The target was 8-oxo-dGTP diphosphatase from a Verrucomicrobiales bacterium.

Target sequence: MAETCSIQGRWKSSDSLTRALAGKPIDVAAGLVFRQQKLLITQRPSGKHLAGLWEFPGGKCEPDETFEECVVRELNEELCIEVEVVKFFEEVTHDYIDRIIRLKFFLCLLVKGEPQMVGCSAFKWATKDNLVKHTFPPADGRLLRRLVDTPSLWL

Starting binder, a 68-residue minibinder: MDAEIAAFLAGYLSDDEMDEQAERLVAKFGPRIESLILAMARYFRRQGQLRYFEFHMDLVRRIRRARR

In silico complex, binder last:
């Protein structure tokens, strides 16, 4: 068992045993915005943590905000678009040191506006085939599989 | 695998939240927390994952500031 495995074990063990003493949870919402058989993806700005990875637009929930309200607000702030949340699609939840971080993805329809790069360094409308050519974080692995394996989303 | 997912999710913390995290970790775990975070950083460096390495080195720097 290498030093690396021990560190991973400490993260899981600490979270499992001391959840009541953990730091404040962090809730994040992201939108899967479809338009004309294409999915909106964005790139983190330079100067932000983990810059340069492709992801889905979204951000941290504010106090007293639902995940659904958060994704609508974040897409408006980040891209100047108005979306309607259709339904919950996928969740990634993990412990980081002593905090729980929950990321929820929602299927969204673009209601009004065209994306503008207000809060991201790039965006594009990706087809299903083009989507898999981009580097996404490992956290998006299951989501990407489901997106590719759900053809009706791309009709 | 789990470490990579957790580190990515932690990237949603703002700069202010990262400073708060560093202060809280120092208060909660004492001076040894720096060694733990350094070990996490070295893990990602060995994996060739420069973004996650730099993220954790940034947290180390915040921890060092919080200890002063």
């Amino acid at each position: 068992m290498a030093e690396t495995c021990s560190i991973q074990g400490r993260w899981k063990s600490s979270d499992s045993l001391t959840r009541a003493l953990a730091g404040k949870p962090i809730d994040v919402a992201a939108g899967l915005v479809f338009r004309q058989q294409k999915l909106l993806i964005t790139q983190r700005p330079s100067g932000k943590h983990l810059a340069g990875l492709w992801e889905f637009p979204g951000g941290k929930c504010e106090p007293d905000e639902t995940f659904e309200e958060c994704v609508v607000r974040e897409l408006n702030e980040e891209l100047c678009i108005e979306v309607e949340v259709v339904k919950f699609f996928e969740e990634v939840t993990h412990d980081y040191i002593d905090r729980i971080i929950r990321l929820k993805f929602f299927l969204c329809l673009l209601v009004k506006g065209e994306p503008q790069m207000v809060g991201c360094s790039a965006f594009k409308w990706a087809t299903k085939d083009n989507l898999v050519k981009h580097t996404f974080p490992p956290a998006d692995g299951r989501l990407l599989r489901r997106l590719v394996d759900t053809p009706s989303l791309w009709l | 695998m789990d470490a990579e997912i957790a580190a990515f999710l932690a990237g949603y913390l703002s700069d202010d939240e990262m400073d708060e995290q560093a202060e809280r970790l120092v208060a909660k775990f004492g001076p040894r927390i720096e060694s733990l975070i350094l070990a996490m950083a070295r893990y990602f460096r060995r994996q060739g994952q420069l973004r996650y390495f730099e993220f954790h080195m940034d947290l180390v720097r915040r921890i060092r500031r919080a200890r002063r």

Nothing was tested in the lab; every structure and every effect on binding is a model's prediction.

## Round 1: Ala6 and Leu13

Compared with the starting design, the first incumbent, A6I+L13W had a much looser predicted hold on the target. Binder Ala6 had rested against target Trp11, His94 and Tyr96, and binder Leu13 against target Ile26. The larger side chains may not have fitted, but the variant could not be placed reliably.

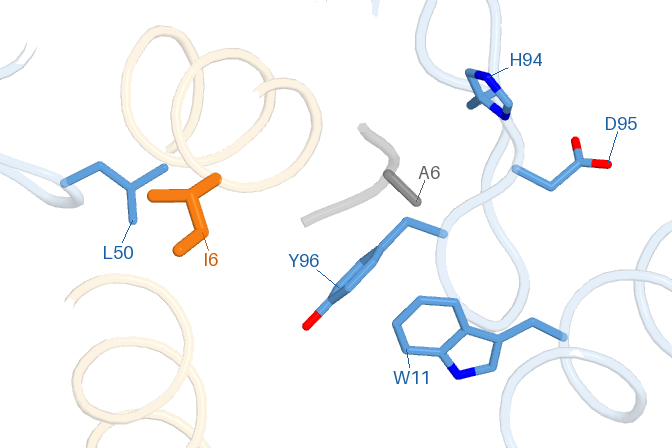
A6I, overlaid on the earlier pose near target Trp11, His94 and Tyr96, with the old side chain gray, the new one orange and target residues blue. Each close-up shows one of several predicted models, with close polar atoms joined by dashes; the text follows the consensus of the predictions, so the two can differ.

## Round 2: Ile5 and Glu20

The predicted effect of I5Q+E20S was a large reduction in binding. Binder Ile5 had touched target His94, Pro138 and Ala139, while binder Glu20 had no regular partner. Polar glutamine may have suited that patch poorly, though no dependable pose emerged.

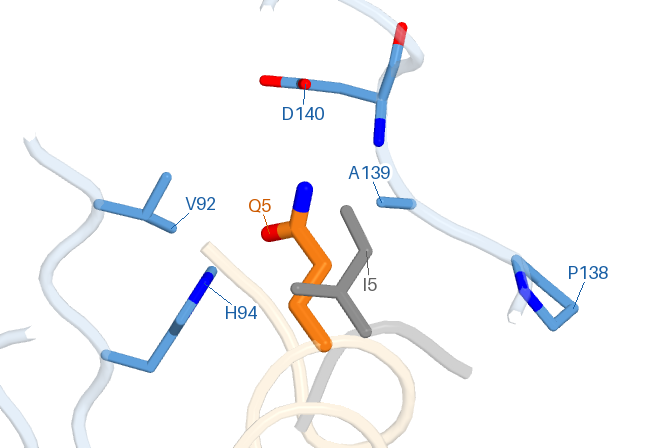
I5Q near target His94, Pro138 and Ala139.

## Round 3: Ile5 and Leu9

I5V+L9S loosened the binder's modelled grip and left its placement uncertain. Valine trimmed binder position 5, while serine replaced a leucine that had lain against target His94, Ile101 and Leu103. Losing that hydrophobic cover was a plausible cost.

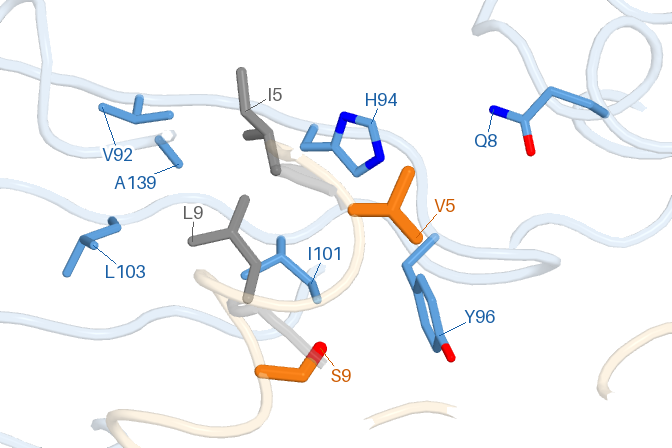
I5V+L9S near target His94, Ile101, Leu103 and Ala139.

## Round 4: Asp2 and Ile37

With the incumbent as baseline, D2I+I37D sharply lowered predicted affinity. Binder Asp2 had contacted target His94, and binder Ile37 had grazed target Ile97. A charge in that greasy spot on helix 3 could have been disruptive, but there was no trustworthy pose to check.

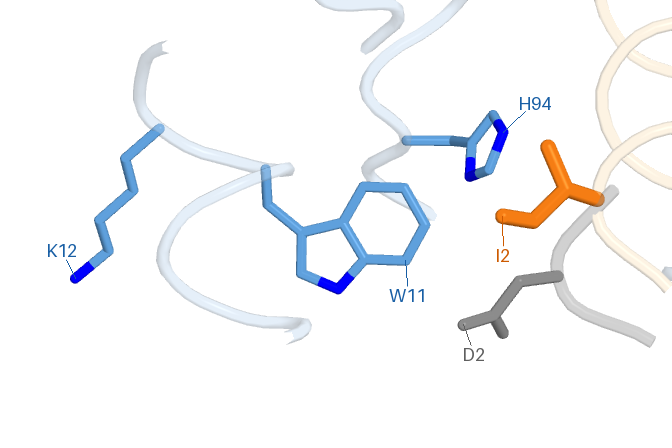
D2I near target Trp11, Lys12 and His94.

## Round 5: Glu17 and Met40

With E17W+M40F, predicted binding suffered. Tryptophan could not keep binder Glu17's salt bridge to target Lys60, and a rigid ring replaced the flexible Met40 beside target Ile7, Trp11 and Tyr96. Either could have mattered, and the pose was unresolved.

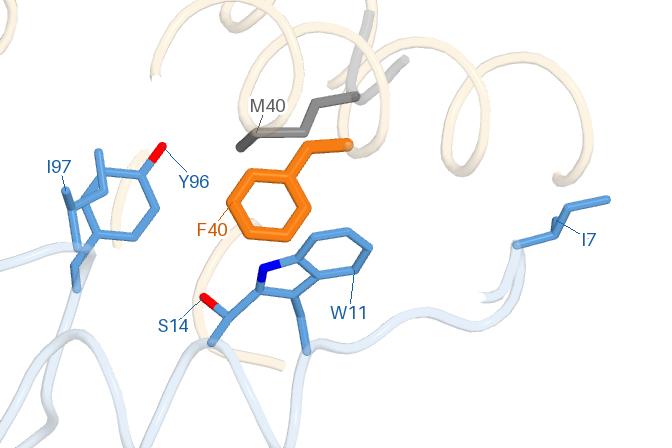
M40F near target Ile7, Trp11 and Tyr96.

## Round 6: Gln21 and Phe29

The Q21N+F29L variant's predicted hold was looser than the incumbent's. Binder Gln21 had hydrogen-bonded to target Arg99, and binder Phe29 had brushed target Asp98. The shorter asparagine might have fallen short of the arginine, although the model found no convincing placement.

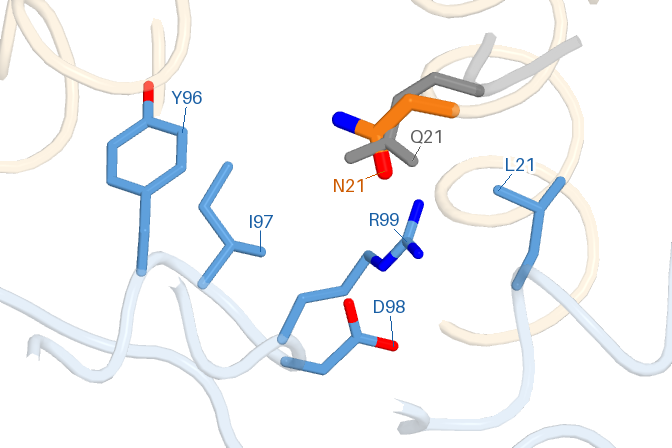
Q21N near target Asp98 and Arg99.

## Round 7: Ile5 and Gln21

The computed effect of I5G+Q21E was an improvement in binding, and both mutations were carried forward. Binder Glu21 turned the hydrogen bond with target Arg99 into a salt bridge, despite the like charge of nearby target Asp98. Binder Gly5 only skimmed target His94, Tyr96 and Ile101.

The pose shifted, with binder Glu4 moving from target Pro138 to His94 and Ala139, and binder Phe8 leaving target Arg44 and Leu50 for Val92. Removing the side chain at position 5 may have let helix 1 resettle, but the two mutations shared the credit.

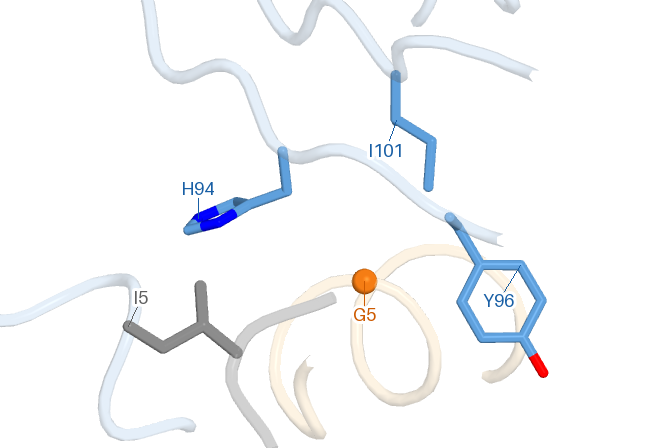
I5G near target His94, Tyr96 and Ile101, with the old binder overlaid on the new pose.

## Round 8: Gly11 and Arg51

G11M+R51Q tightened the predicted grip and became the incumbent. Binder Gly11 had scarcely reached target Arg44 and Glu55, whereas Met11 lay against Arg44 and Pro137 and hydrogen-bonded to Arg44 through its own backbone. It probably filled vacant space. Binder Gln51 gave up target Leu53 but kept Leu50 and bonded to the backbone of target Ala51.

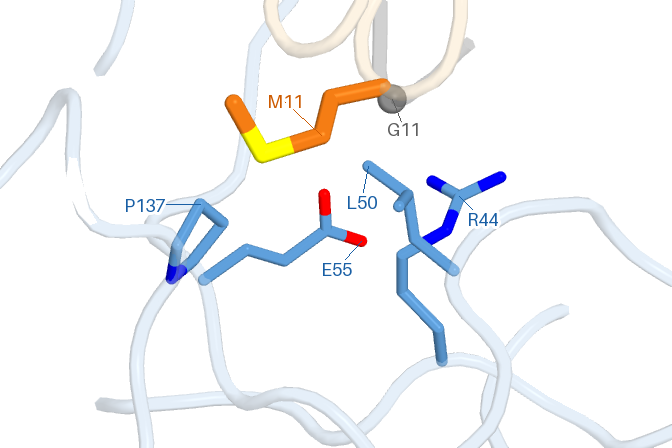
G11M near target Arg44, Leu50, Glu55 and Pro137.

## Round 9: Asp19 and Glu21

Relative to the incumbent, D19T+E21Q greatly lowered computed affinity. Binder position 19 stayed out of contact, while Gln21 reduced the salt bridge with target Arg99 to a hydrogen bond and packing. Binder Tyr12 also lost its bond to the backbone of target Phe56. The charge at position 21 looked like the likelier cause.

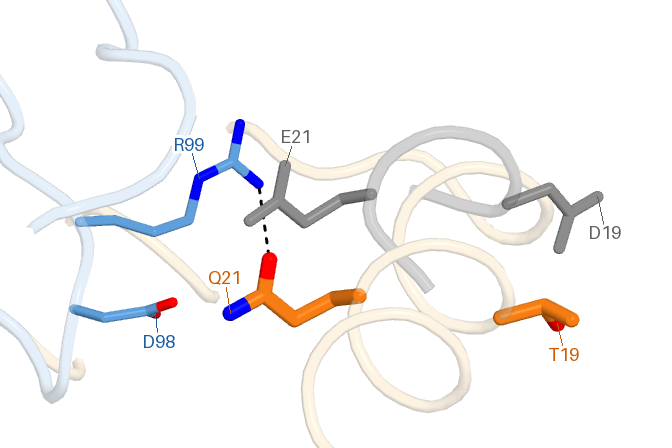
D19T+E21Q, shown with target Asp98 and Arg99.

## Round 10: Lys28 and Glu54

Modelled binding suffered under K28L+E54D. Binder Leu28 found target Thr18 and Leu21 but surrendered the lysine's salt bridge to target Asp98. Binder position 54 grazed target His49 as before. The new packing apparently did not repay the lost charge pair.

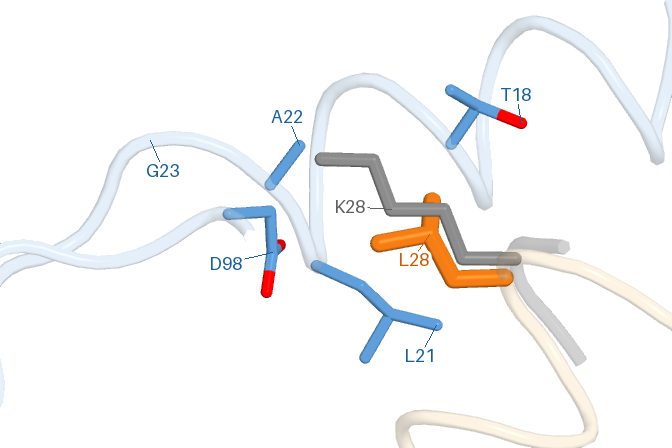
K28L near target Thr18, Leu21 and Asp98.

## Round 11: Leu13 and Leu36

L13F+L36E gave a looser predicted hold. Binder Phe13 kept target Lys60 and added Ile26, while binder Glu36 lost the leucine's light touch on target Ile97. These small contact changes did not clearly explain the decline.

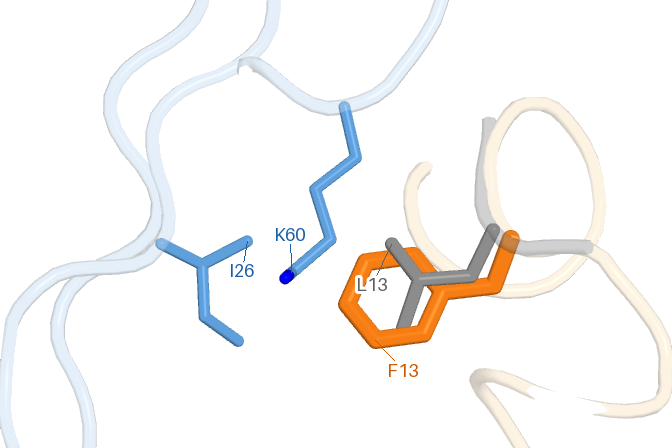
L13F near target Ile26 and Lys60.

## Round 12: Asp2 and Phe8

The predicted effect of D2N+F8A was better binding, making it the new incumbent. Binder Asn2 brushed target Asp95 and Tyr96, where Asp2 no longer had a steady partner. Binder Phe8 had touched target Val92, His94, Ile101, Leu103 and Ala139, and Ala8 kept only Ile101.

Binder Met11, however, gained target Leu53. Removing the ring may have let helix 1 seat better, or neutralizing position 2 may have eased repulsion from target Asp95.

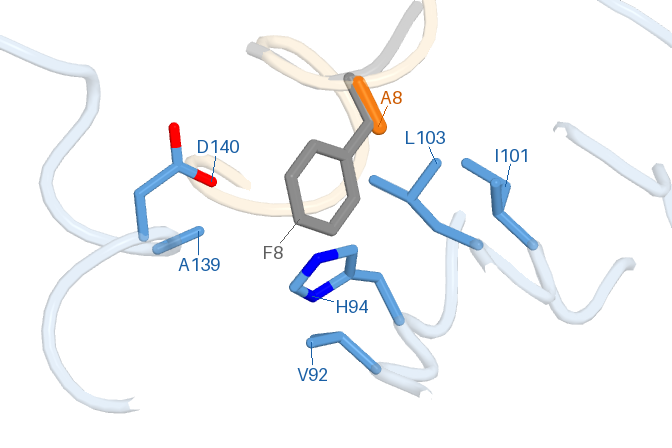
F8A near target Val92, His94, Ile101, Leu103 and Ala139.

## Round 13: Ala3 and Arg42

A3E+R42E left the modelled grip about as it was, and the incumbent stayed. Neither binder position had been in steady contact, and afterward only Glu3 grazed target Pro138. Lying outside the main interface probably made both tolerant.

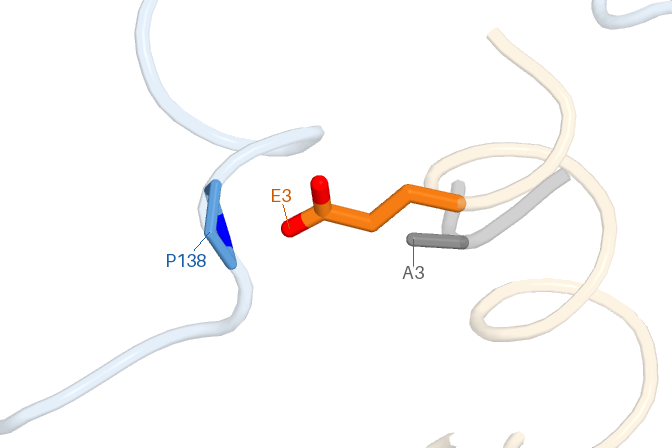
A3E near target Pro138.

## Round 14: Met11 and Tyr43

Against the incumbent, M11R+Y43F lowered predicted affinity. Binder Arg11 formed salt bridges with target Glu55 and Asp140, but sat close to the positive target Arg44 and lost Leu53. Neighboring binder Tyr12 lost target Ala30, Gly58 and its bond to Phe56, while binder position 43 remained uninvolved. The new charge pairs seemed not to offset the repulsion and disturbed packing.

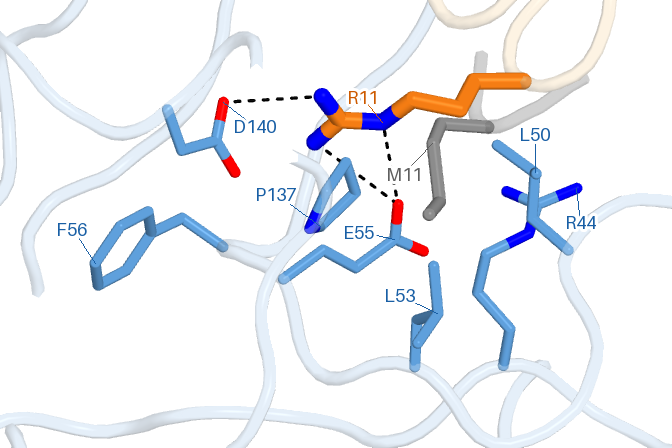
M11R near target Arg44, Leu53, Glu55 and Asp140.

## Round 15: Tyr12 and Leu13

With Y12F+L13F, computed binding suffered badly. Lacking a hydroxyl, binder Phe12 could not hydrogen-bond to the backbone of target Phe56. It kept target Val28, Gly59 and Leu103 but lost Ala30 and Gly58, and binder Met11 shed contacts too.

Binder Phe13 again added target Ile26. L13F had accompanied a smaller decline in round 11, which pointed toward the hydroxyl without isolating it.

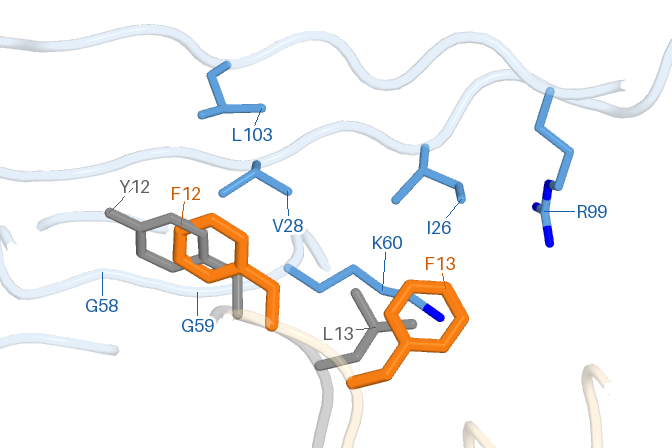
Y12F+L13F near target Ile26, Val28, Gly58, Gly59 and Leu103.

## Round 16: Glu21 and Lys28

The predicted hold of E21L+K28N was far looser than the incumbent's. Both mutations removed salt bridges, from binder Glu21 to target Arg99 and from binder Lys28 to target Asp98. Binder Leu21 merely rested on target Asp98, and binder Asn28 on target Leu21. The pose shifted, suggesting that these charges had helped position the binder.

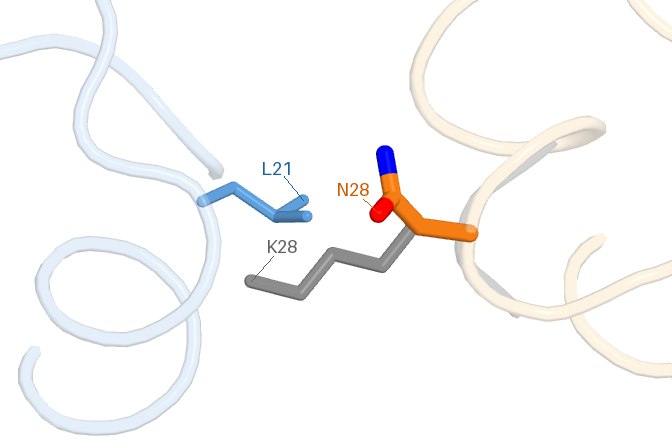
K28N near target Leu21, with the old binder overlaid on the new pose.

## Round 17: Glu21 and Glu54

The expected effect of E21Q+E54L was a large reduction in binding. Binder Gln21 again offered target Arg99 a hydrogen bond in place of a salt bridge, and binder Leu54 lost a faint contact with target His49. The pose moved, and binder Ala10 lost its backbone bond to target Arg44. E21Q had now failed with two different partners, strengthening the case for glutamate.

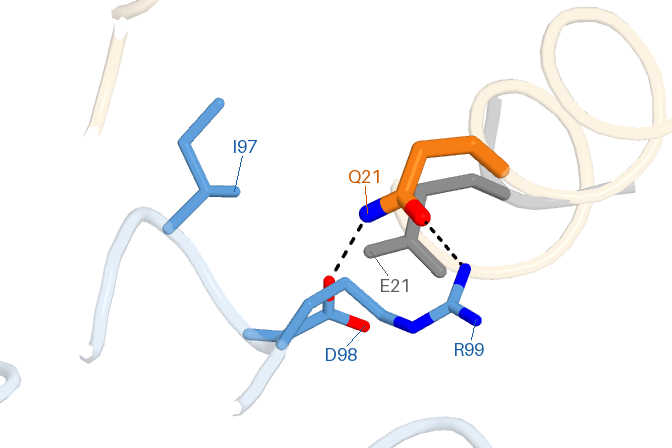
E21Q near target Ile97, Asp98 and Arg99, with the old binder overlaid on the new pose.

## What the target wants

The best design came from round 12 and carried D2N+I5G+F8A+G11M+Q21E+R51Q. Its predicted binding was far better than the starting design's, with a confidently modelled interface.

Final sequence: MNAEGAAALAMYLSDDEMDEEAERLVAKFGPRIESLILAMARYFRRQGQLQYFEFHMDLVRRIRRARR

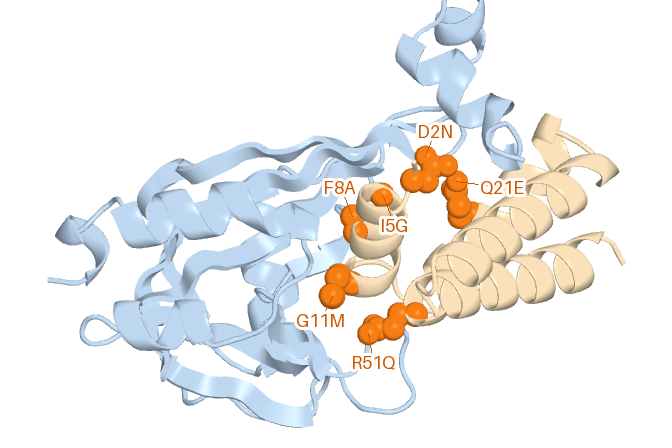
The final complex, with the target pale blue, the binder pale orange and side chains that differ from the start as orange spheres.

Mutations always came in pairs, so preferences at single positions are inferences. On binder helix 1, the predictions favor small residues at 5, 6 and 8, and leucine at 9 against target Tyr96 and Ile101. Position 11 suits a flexible, uncharged methionine among target Arg44, Leu50, Leu53 and Pro137. Position 12 suits tyrosine, with its ring against target Val28 and Leu103 and its hydroxyl reaching the Phe56 backbone.

On helix 2, they favor complementary charges: binder Glu21 for target Arg99, and binder Arg24 and Lys28 for target Asp98. Hydrophobic binder Leu25, Ile37 and Met40 cover target Ile97, while helix 4 rests on target His49 and Leu50.

The predictions argue against neutralizing binder position 21 or 28, placing arginine at 11, removing the hydroxyl at 12 or putting an aromatic ring at 13. They also warn against adding contacts for their own sake, since both variants that cleared bulk from position 5 or 8 down to glycine or alanine were predicted to bind better.